The starting design was an antibody Fv, made of heavy (HC) and light (LC) variable domains, set against a TolC family protein from an Acidobacteriota bacterium. The structures here were computed, not measured, and every verdict on binding is a prediction drawn from a modelled interface.

Target sequence: MDVRNAAQAVDTAQKRVVASRLARESAEQQLAGEQKLYEVGRSTTFLLLQRQNELTAARTNELQAQTDYNKALADLQRATGSTLRVNSVTVENPNKP

Starting design: VH: EVQLEQSGAELMKPGASVKISCKATGYIITDLVTEWIKQRPGHSLEWIGEIDHKEGESYYNEKVKGKVTFTADASSNTAYMQLSSLTSEDSAVYYCARKDKNRIYWGQGTTLTVSS VL: DIELTQSPATLSVTPGDSVSLSCRASQSVIKFLHWYQQKSHESPRLLIKYITKLASGIPSRFSGSGSGTDFTLSINSVETEDFGVYFCQQILGPPATFGGGTKLDIK

Predicted complex (target, then binder):
């Protein structure tokens, strides 16, 4: 169980959370823009549905990225706890600043 | 002033075809989406479909697929809806419409009567 | 297709009454719900867009509410010019279906 590998996985997962949030925000802006075009007769119900589906997919991806980040963080916590036990280090109260 | 002027009432026999026109004034009809709506006597409004003239795409209600065709002519600033293989169920008032923000511009309607 | 069920089919009232018209969708349409008014021998007129937003020239006695699958059009103090048929429409996706309509009649 390699602490450096677990830390790298957290960093990678966090970058995916940021990227997926930006993609979701972009999909929200696209839907809002399409609604304005639809209202002035420059877009269709088909394009509105397409933008809605893209937003749903982006939200699902963002949720998955957050889940993966939480898992990677838990894996790091296990790896650091395993490292402390192997090296016989004493950890003071974790709630202490 | 934006106006949509539709062709006059039609009396048709079963099996025939008809072409309903929708002439735009006050805008270029090929710049905007045109919607088509059907209303049978005593029935609700039925969405037939929409044509995105700019992309050259038409989207039809599945219930009218194969019966309805949308076209437009830029030189006359007119949209068309053709109905084929007419039956008595096609007897209705047909509207063209165009959206503009907080308003929808409707044609006056074209009454189609199909009788044997 | 998303089905819209309007109730009641007919509502008879006296001018000055306040009324509520119901529209129920077979699945969530989120906020993509419009209301129309159609008077005898006229084209429909947009009344409310996106559940609550009044269209141009629509009096403030009209209001809309609801979310998801259940929507209400309210008319506070009906006037003689308000008699006609009212339709809801969903625009979440094609076909952009309409409800069956509610006829508002004078009592």
């Amino acid at each position: 169980m390699d602490v450096r590998n677990a830390a790298q996985a957290v960093d990678t997962a966090q970058k995916r959370v940021v990227a997926s949030r930006l993609a979701r925000e972009s999909a929200e802006q696209q839907l809002a823009g399409e609604q304005k075009l639809y209202e002035v007769g420059r877009s269709t119900t088909f394009l509105l549905l397409q933008r809605q589906n893209e937003l749903t997919a982006a939200r699902t991806n963002e949720l998955q990225a957050q889940t993966d980040y939480n898992k990677a963080l838990a894996d790091l916590q296990r790896a650091t706890g395993s490292t402390l036990r192997v090296n016989s280090v004493t950890v003071e109260n974790p709630n202490k600043p | 002033e934006v106006q949509l002027e539709q062709s006059g009432a039609e009396l048709m026999k079963p099996g025939a075809s008809v072409k309903i026109s929708c002439k735009a004034t006050g805008y270029i009809i090929t710049d905007l989406v045109t919607e088509w709506i059907k209303q049978r006597p005593g029935h609700s409004l039925e969405w037939i479909g929409e044509i995105d003239h700019k992309e050259g795409e038409s989207y039809y209600n599945e219930k009218v697929k194969g019966k309805v065709t949308f076209t437009a002519d830029a030189s006359s600033n007119t949209a068309y809806m053709q109905l084929s293989s007419l039956t008595s169920e096609d007897s209705a008032v047909y509207y063209c419409a165009r959206k503009d923000k907080n308003r929808i511009y409707w044609g006056q309607g074209t009454t189609l009567t199909v009788s044997s | 297709d998303i089905e819209l069920t309007q109730s009641p089919a007919t509502l008879s009232v006296t001018p000055g009454d306040s009324v509520s018209l119901s529209c129920r969708a077979s699945q969530s349409v989120i906020k993509f719900l419009h209301w129309y008014q159609q008077k005898s021998h006229e084209s429909p007129r947009l009344l409310i867009k996106y559940i609550t937003k009044l269209a141009s020239g629509i009096p403030s006695r009209f209001s809309g509410s609801g979310s998801g699958t259940d929507f209400t059009l309210s008319i506070n103090s009906v006037e003689t010019e308000d008699f006609g048929v009212y339709f809801c429409q969903q625009i979440l996706g094609p076909p952009a279906t309409f409800g069956g309509g509610t006829k508002l009649d004078i009592k």

Numbering runs sequentially along each chain and follows no antibody scheme. Binder residues are marked HC or LC, and unmarked numbered residues belong to the target.

The Fv straddled a short target loop, Gly41 to Thr44, and the helices on either side. HC Leu32 and HC Val33 lay along the loop, HC Glu50 hydrogen-bonded to Thr45, and HC Tyr59 rested against Thr44 and Phe46. CDR-H3 reached Tyr38 and Glu39. The light chain met both helices, at Gln35, Tyr38 and Glu39 on one and Thr45, Phe46 and Leu49 on the other.

The first variant put glutamate in place of LC Phe32, in CDR-L1, and asparagine in place of LC Lys49, in the framework. Relative to the start, the pair seemed to leave predicted complex formation unaffected. The phenylalanine had leaned on Gln35, which the glutamate only grazed. The lysine's salt bridge to Glu39 disappeared, as did a backbone hydrogen bond from HC Asp100 to the same residue. These losses cost surprisingly little, perhaps because exposed polar contacts compete with water. Neither swap was kept.

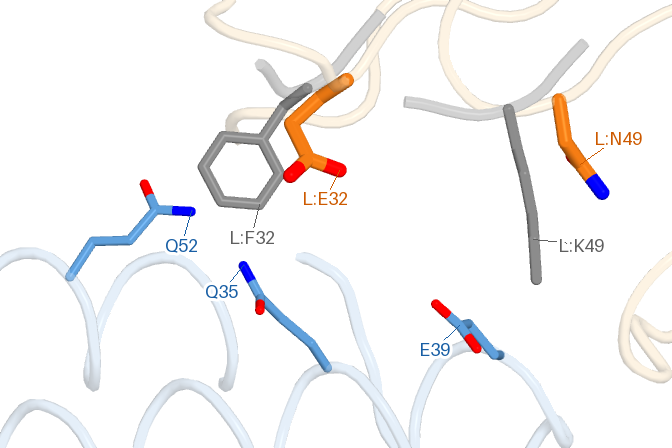
Glutamate in place of LC Phe32 and asparagine in place of LC Lys49, with old side chains gray, new ones orange, and the target's Gln35, Glu39 and Gln52 blue. Dashes in these pictures mark polar contacts in a single prediction; a bond that most other predictions lack is treated as absent in the text.

Next came glycine in place of both HC Leu32, in CDR-H1, and LC Ala96, in CDR-L3. The change hurt predicted binding, and the swaps were dropped. The leucine had covered Gly41 and Arg42, while the alanine just reached Thr45. The variant could not be placed reliably on the target, so its contacts are unknown. Glycine removes a side chain and loosens the backbone, which may have unsettled either loop.

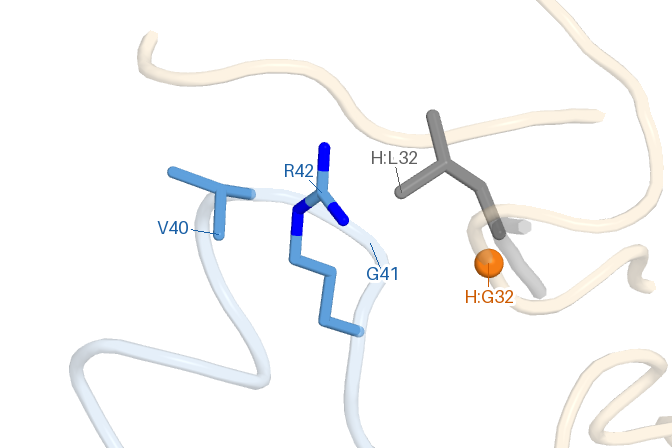
Glycine in place of HC Leu32, with the target's Val40, Gly41 and Arg42.

For phenylalanine in place of HC Tyr59, in CDR-H2, together with arginine in place of LC Ala96, the predicted outcome was a loss against the starting design, which stood. The tyrosine had lain against Thr44 and Phe46, but again no trustworthy arrangement emerged for comparison. Removing a hydroxyl is a modest alteration, whereas a long, charged arginine could be hard to accommodate near Thr45. That makes the arginine the likelier cause, though it was not tested alone.

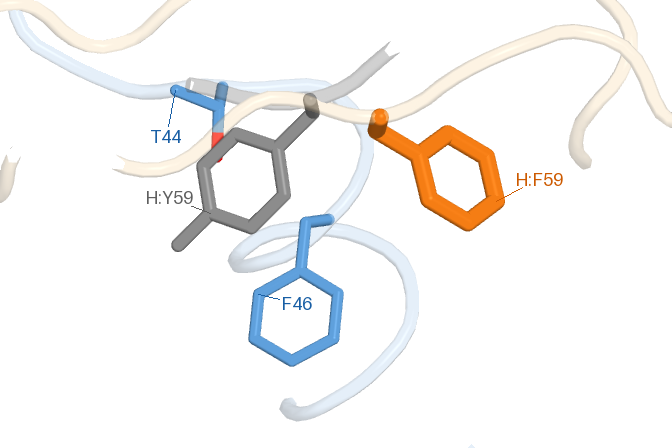
Phenylalanine in place of HC Tyr59, with the target's Thr44 and Phe46.

In the variant with glycine in place of HC Asp100, in CDR-H3, and tyrosine in place of LC Phe32, the modelled association was stronger than at the start. The tyrosine traded the old contact with Gln35 for a hydrogen bond to Gln52, something a phenylalanine ring has no hydroxyl to provide. The glycine only skimmed Glu39 and Val40, and the backbone hydrogen bonds to Glu39 from HC positions 100 and 101 were gone. The new bond may have helped, as may removing a negative charge near Glu39. Both swaps were carried forward in what became the best design so far.

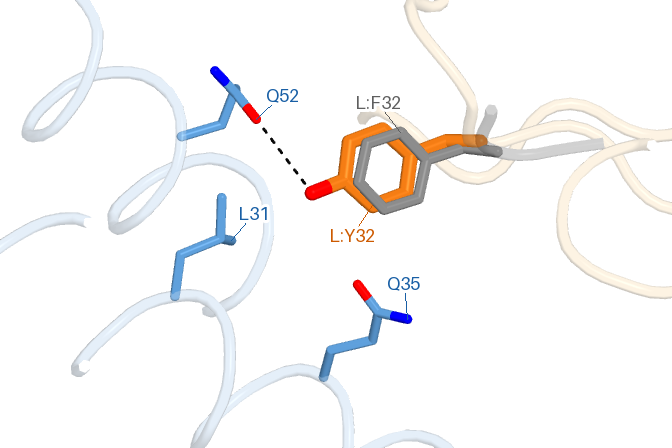
Tyrosine in place of LC Phe32, with the target's Leu31, Gln35 and Gln52.

The variant with arginine in place of HC Asp52, in CDR-H2, and glutamate in place of LC Leu92, in CDR-L3, showed essentially unchanged predicted binding. The aspartate had brushed Thr44, and the longer arginine settled against both Thr44 and Leu47. The glutamate, like the leucine, made only glancing contacts. Elsewhere, HC Trp47 met Thr45, LC Ile91 met Leu49 and LC Tyr50 hydrogen-bonded to Gln35. However, LC Tyr32 lost its bond to Gln52, and LC Pro94 left Thr45 and Phe46. Gains and losses apparently cancelled, and the swaps were set aside.

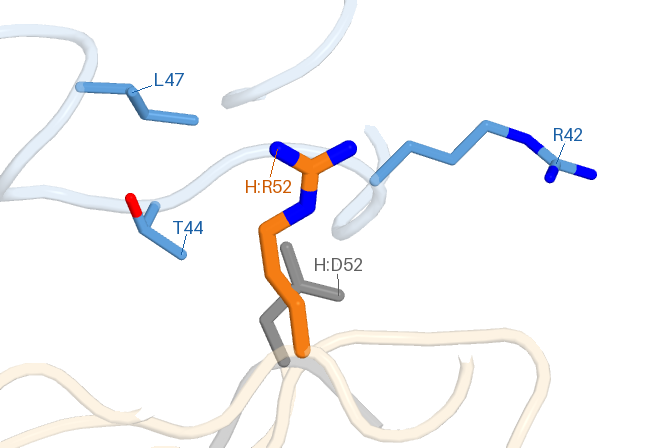
Arginine in place of HC Asp52, with the target's Arg42, Thr44 and Leu47.

With leucine in place of HC Asp52 and glycine in place of LC Ile91, in CDR-L3, the binder was predicted to underperform the best design so far. No dependable model of this complex was obtained. The aspartate's contact had been light, but the isoleucine had pressed against Tyr38, and glycine offers an aromatic ring no comparable greasy surface. That is a plausible explanation, although the leucine may share the blame. Both were discarded.

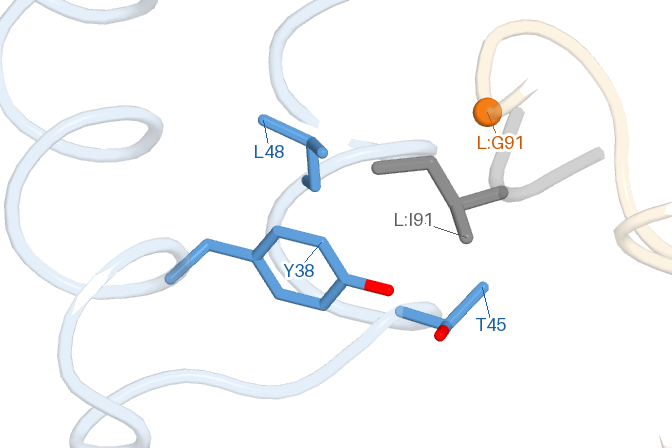
Glycine in place of LC Ile91, with the target's Tyr38, Thr45 and Leu48.

Phenylalanine in place of LC Tyr50, in CDR-L2, seemed to favor complex formation in the model, relative to the best design so far. The tyrosine had contacted Gln35 and Glu39 and hydrogen-bonded to the latter. Phenylalanine gave up that bond, kept both neighbors and added Tyr38. LC Leu92 also closed on Leu49, while LC Pro94 slipped off Thr45. Since this swap came alone, it earns the credit: fitting a ring against the helix was apparently worth more than the hydroxyl's bond. It was carried forward.

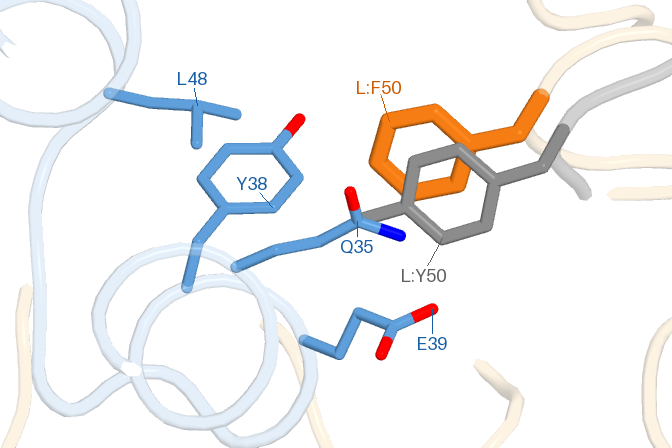
Phenylalanine in place of LC Tyr50, with the target's Gln35, Tyr38, Glu39 and Leu48.

The next variant had two CDR-H3 swaps, tyrosine in place of HC Arg98 and aspartate in place of HC Gly100. Together they hurt predicted binding and were not kept. The arginine's faint contact with Val40 vanished, and the aspartate stayed as lightly engaged with Glu39 and Val40 as the glycine had been. Such small differences do not explain the result. Removing a positive charge and restoring a negative one near the acidic Glu39 may have been unfavorable.

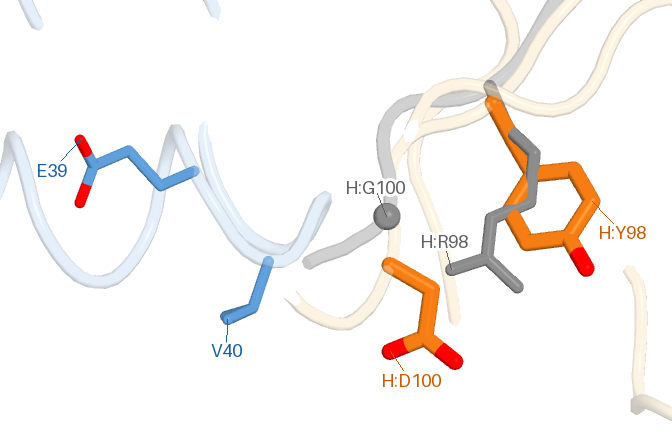
Aspartate in place of HC Gly100 and tyrosine in place of HC Arg98, with the target's Glu39 and Val40.

The computed outcome for asparagine in place of HC Glu50, in CDR-H2, with leucine in place of LC His34, in CDR-L1, was a loss against the best design so far. The glutamate had hydrogen-bonded to the Thr45 side chain and the backbone of Thr45 and Phe46. These residues begin a helix, where free backbone NH groups suit a carboxylate. The shorter, neutral asparagine merely brushed Thr44. The leucine lost the histidine's slight contact with Tyr38. LC Ile91 and LC Pro94 reached Thr45, but contacts elsewhere with Ser43, Leu48 and Tyr38 lapsed. Losing the glutamate's network probably mattered most, and both swaps were dropped.

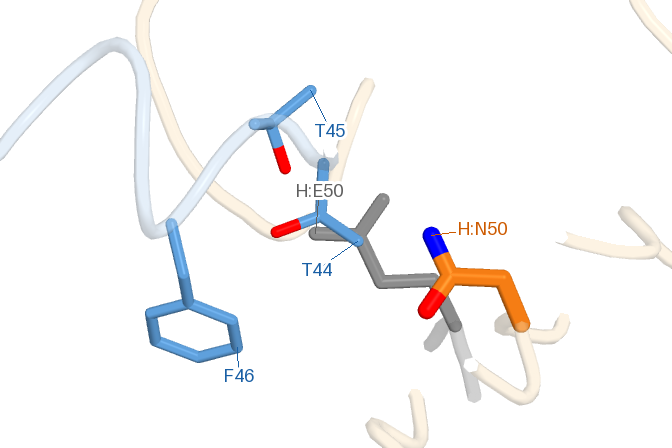
Asparagine in place of HC Glu50, with the target's Thr44, Thr45 and Phe46.

With arginine in place of HC Leu32 and serine in place of HC Gly100, the modelled association was about as strong as in the best design so far. The arginine preserved the leucine's contacts with Gly41 and Arg42 and added a hydrogen bond to the Val40 backbone. It also brought a positive charge close to Arg42, which may have offset that gain. The serine, like the glycine, hardly engaged Glu39 and Val40. Neither was adopted.

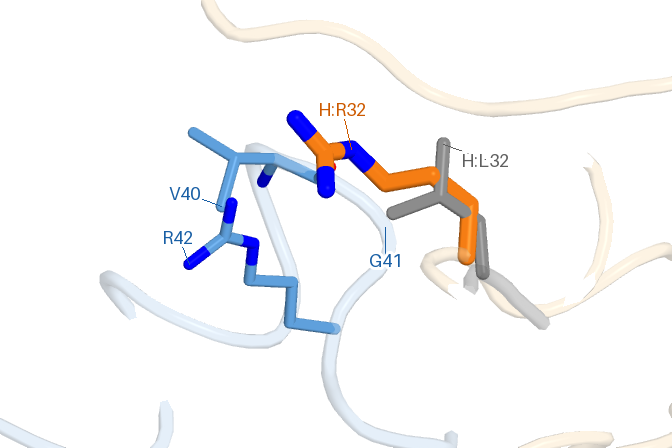
Arginine in place of HC Leu32, with the target's Val40, Gly41 and Arg42.

The variant with arginine in place of HC Lys99, in CDR-H3, and valine in place of LC Ala96 showed improved predicted binding. The lysine had rested against Tyr38. The arginine did too, while its guanidinium group, with its several hydrogen-bond donors, allowed bonds to the backbone of Tyr38 and Ser43. The alanine had by now no consistent contact, whereas valine's branched side chain reached Thr45, plausibly filling a small gap. Either swap could have contributed, and both joined the best design so far.

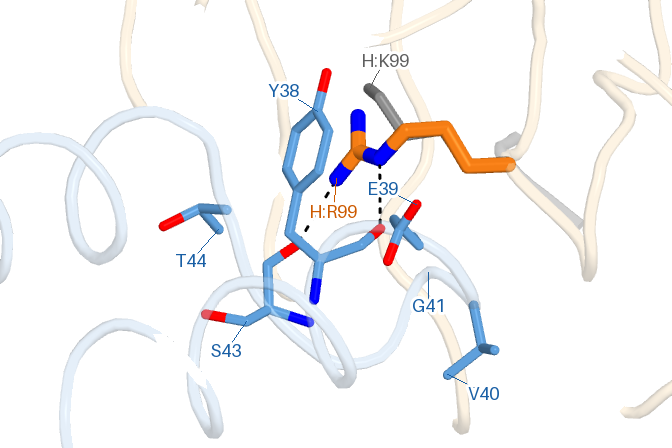
Arginine in place of HC Lys99, with the target's Tyr38 to Gly41, Ser43 and Thr44.

With serine in place of both LC Leu92 and LC Val96, the binder was predicted to fall far short of the best design so far. The leucine had sat against Leu49 and the valine against Thr45, and the small, polar serines kept only marginal contact. LC Tyr32 lost its bond to Gln52, LC Ile30 left that residue, and LC Phe50 left Tyr38. In exchange, LC Tyr32 met Leu31 and the LC Ile91 backbone bonded to Gln52. Stripping nonpolar bulk from CDR-L3 seems to have disturbed the light chain's wider fit. The swaps were discarded.

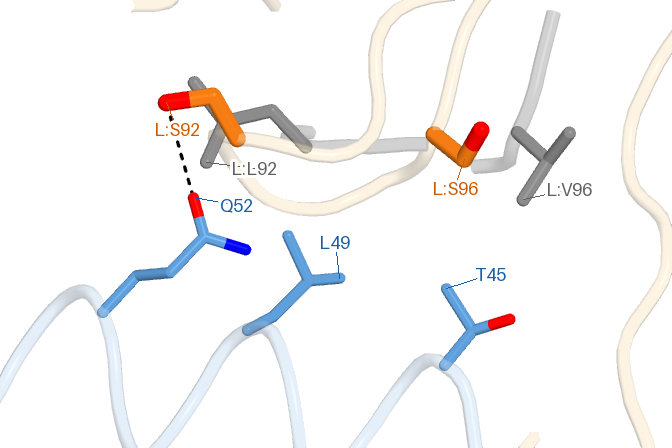
Serine in place of LC Leu92 and LC Val96, with the target's Thr45, Leu49 and Gln52.

Serine in place of both HC Leu32 and HC Gly100 seemed to leave predicted complex formation much as it was. The first serine lost Arg42 and only grazed Gly41, and the second remained peripheral. HC Asp52 also left Thr44, but other residues may have compensated. HC Val33 met Arg42, HC Arg98 hydrogen-bonded to the Val40 backbone, and HC Arg99 made a backbone bond with Gly41. A large side chain at HC position 32 thus appeared dispensable, though the swaps were not kept.

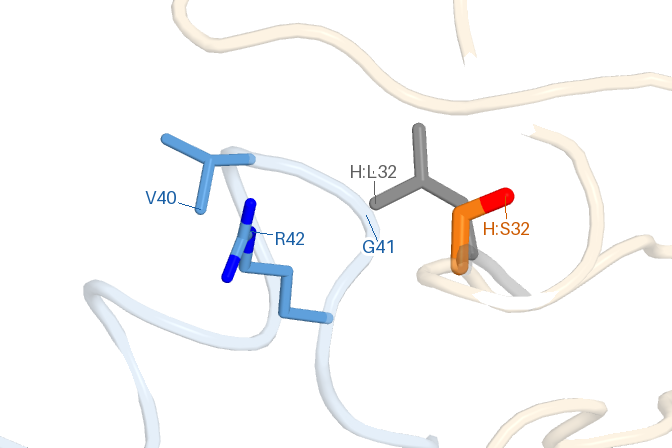
Serine in place of HC Leu32, with the target's Val40, Gly41 and Arg42.

Glutamine in place of HC Arg99 was neutral for predicted binding, so the arginine stayed. The glutamine lost the bonds to the backbone of Tyr38 and Ser43, but still lay against Tyr38 and formed its own hydrogen bond to it. Positive charge was apparently unnecessary here. This hints that LC Val96 contributed to the earlier joint gain, without proving it.

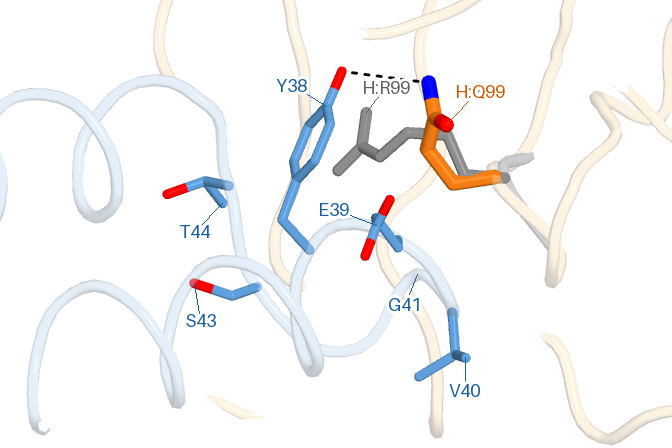
Glutamine in place of HC Arg99, with the target's Tyr38 to Gly41, Ser43 and Thr44.

For threonine in place of HC Tyr59, the predicted outcome against the best design so far was a wash. The tyrosine ring had covered Thr44 and Phe46, while the threonine scarcely reached Phe46, and HC Asp52 lost Thr44 as well. The ring's contacts therefore seemed to contribute little, a reminder that a visible contact need not be an important one. The tyrosine was retained.

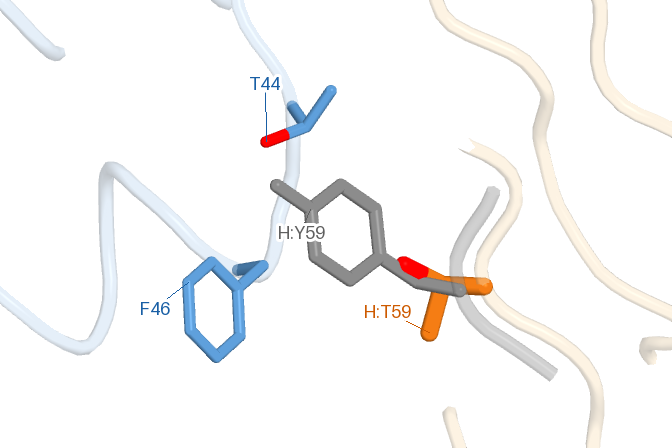
Threonine in place of HC Tyr59, with the target's Thr44 and Phe46.

The best design overall carried five swaps: arginine in place of HC Lys99, glycine in place of HC Asp100, tyrosine in place of LC Phe32, phenylalanine in place of LC Tyr50 and valine in place of LC Ala96. It was predicted to bind far better than the start, with moderate confidence in its modelled interface.

Final design: VH: EVQLEQSGAELMKPGASVKISCKATGYIITDLVTEWIKQRPGHSLEWIGEIDHKEGESYYNEKVKGKVTFTADASSNTAYMQLSSLTSEDSAVYYCARRGKNRIYWGQGTTLTVSS VL: DIELTQSPATLSVTPGDSVSLSCRASQSVIKYLHWYQQKSHESPRLLIKFITKLASGIPSRFSGSGSGTDFTLSINSVETEDFGVYFCQQILGPPVTFGGGTKLDIK

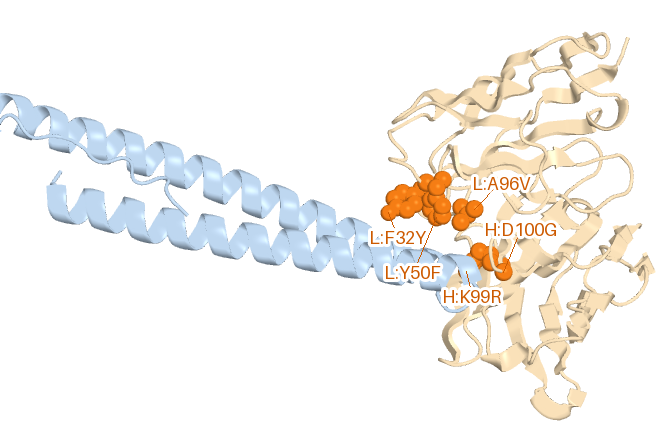
The whole final complex, with the target pale blue, the binder pale orange, and side chains that differ from the start shown as orange spheres.

For this target, the predictions favor close nonpolar contact with both helices, supported by well-placed hydrogen bonds. The clearest preference is phenylalanine at LC 50, against Gln35, Tyr38 and Glu39. Evidence from paired swaps supports aliphatic side chains at LC 91, 92 and 96, facing Tyr38, Leu49 and Thr45 respectively. It also supports tyrosine at LC 32 to reach Gln52, and glutamate at HC 50 to meet the helix start at Thr45. At HC 99, a long polar side chain beside Tyr38 suits, whether arginine or glutamine. HC 32 and HC 59 look more forgiving, and HC 100 accepts glycine or serine. The predictions argue against shrinking the nonpolar side chains of CDR-L3, placing arginine at LC 96, replacing HC Glu50 with a shorter neutral residue, or making CDR-H3 more negative near Glu39.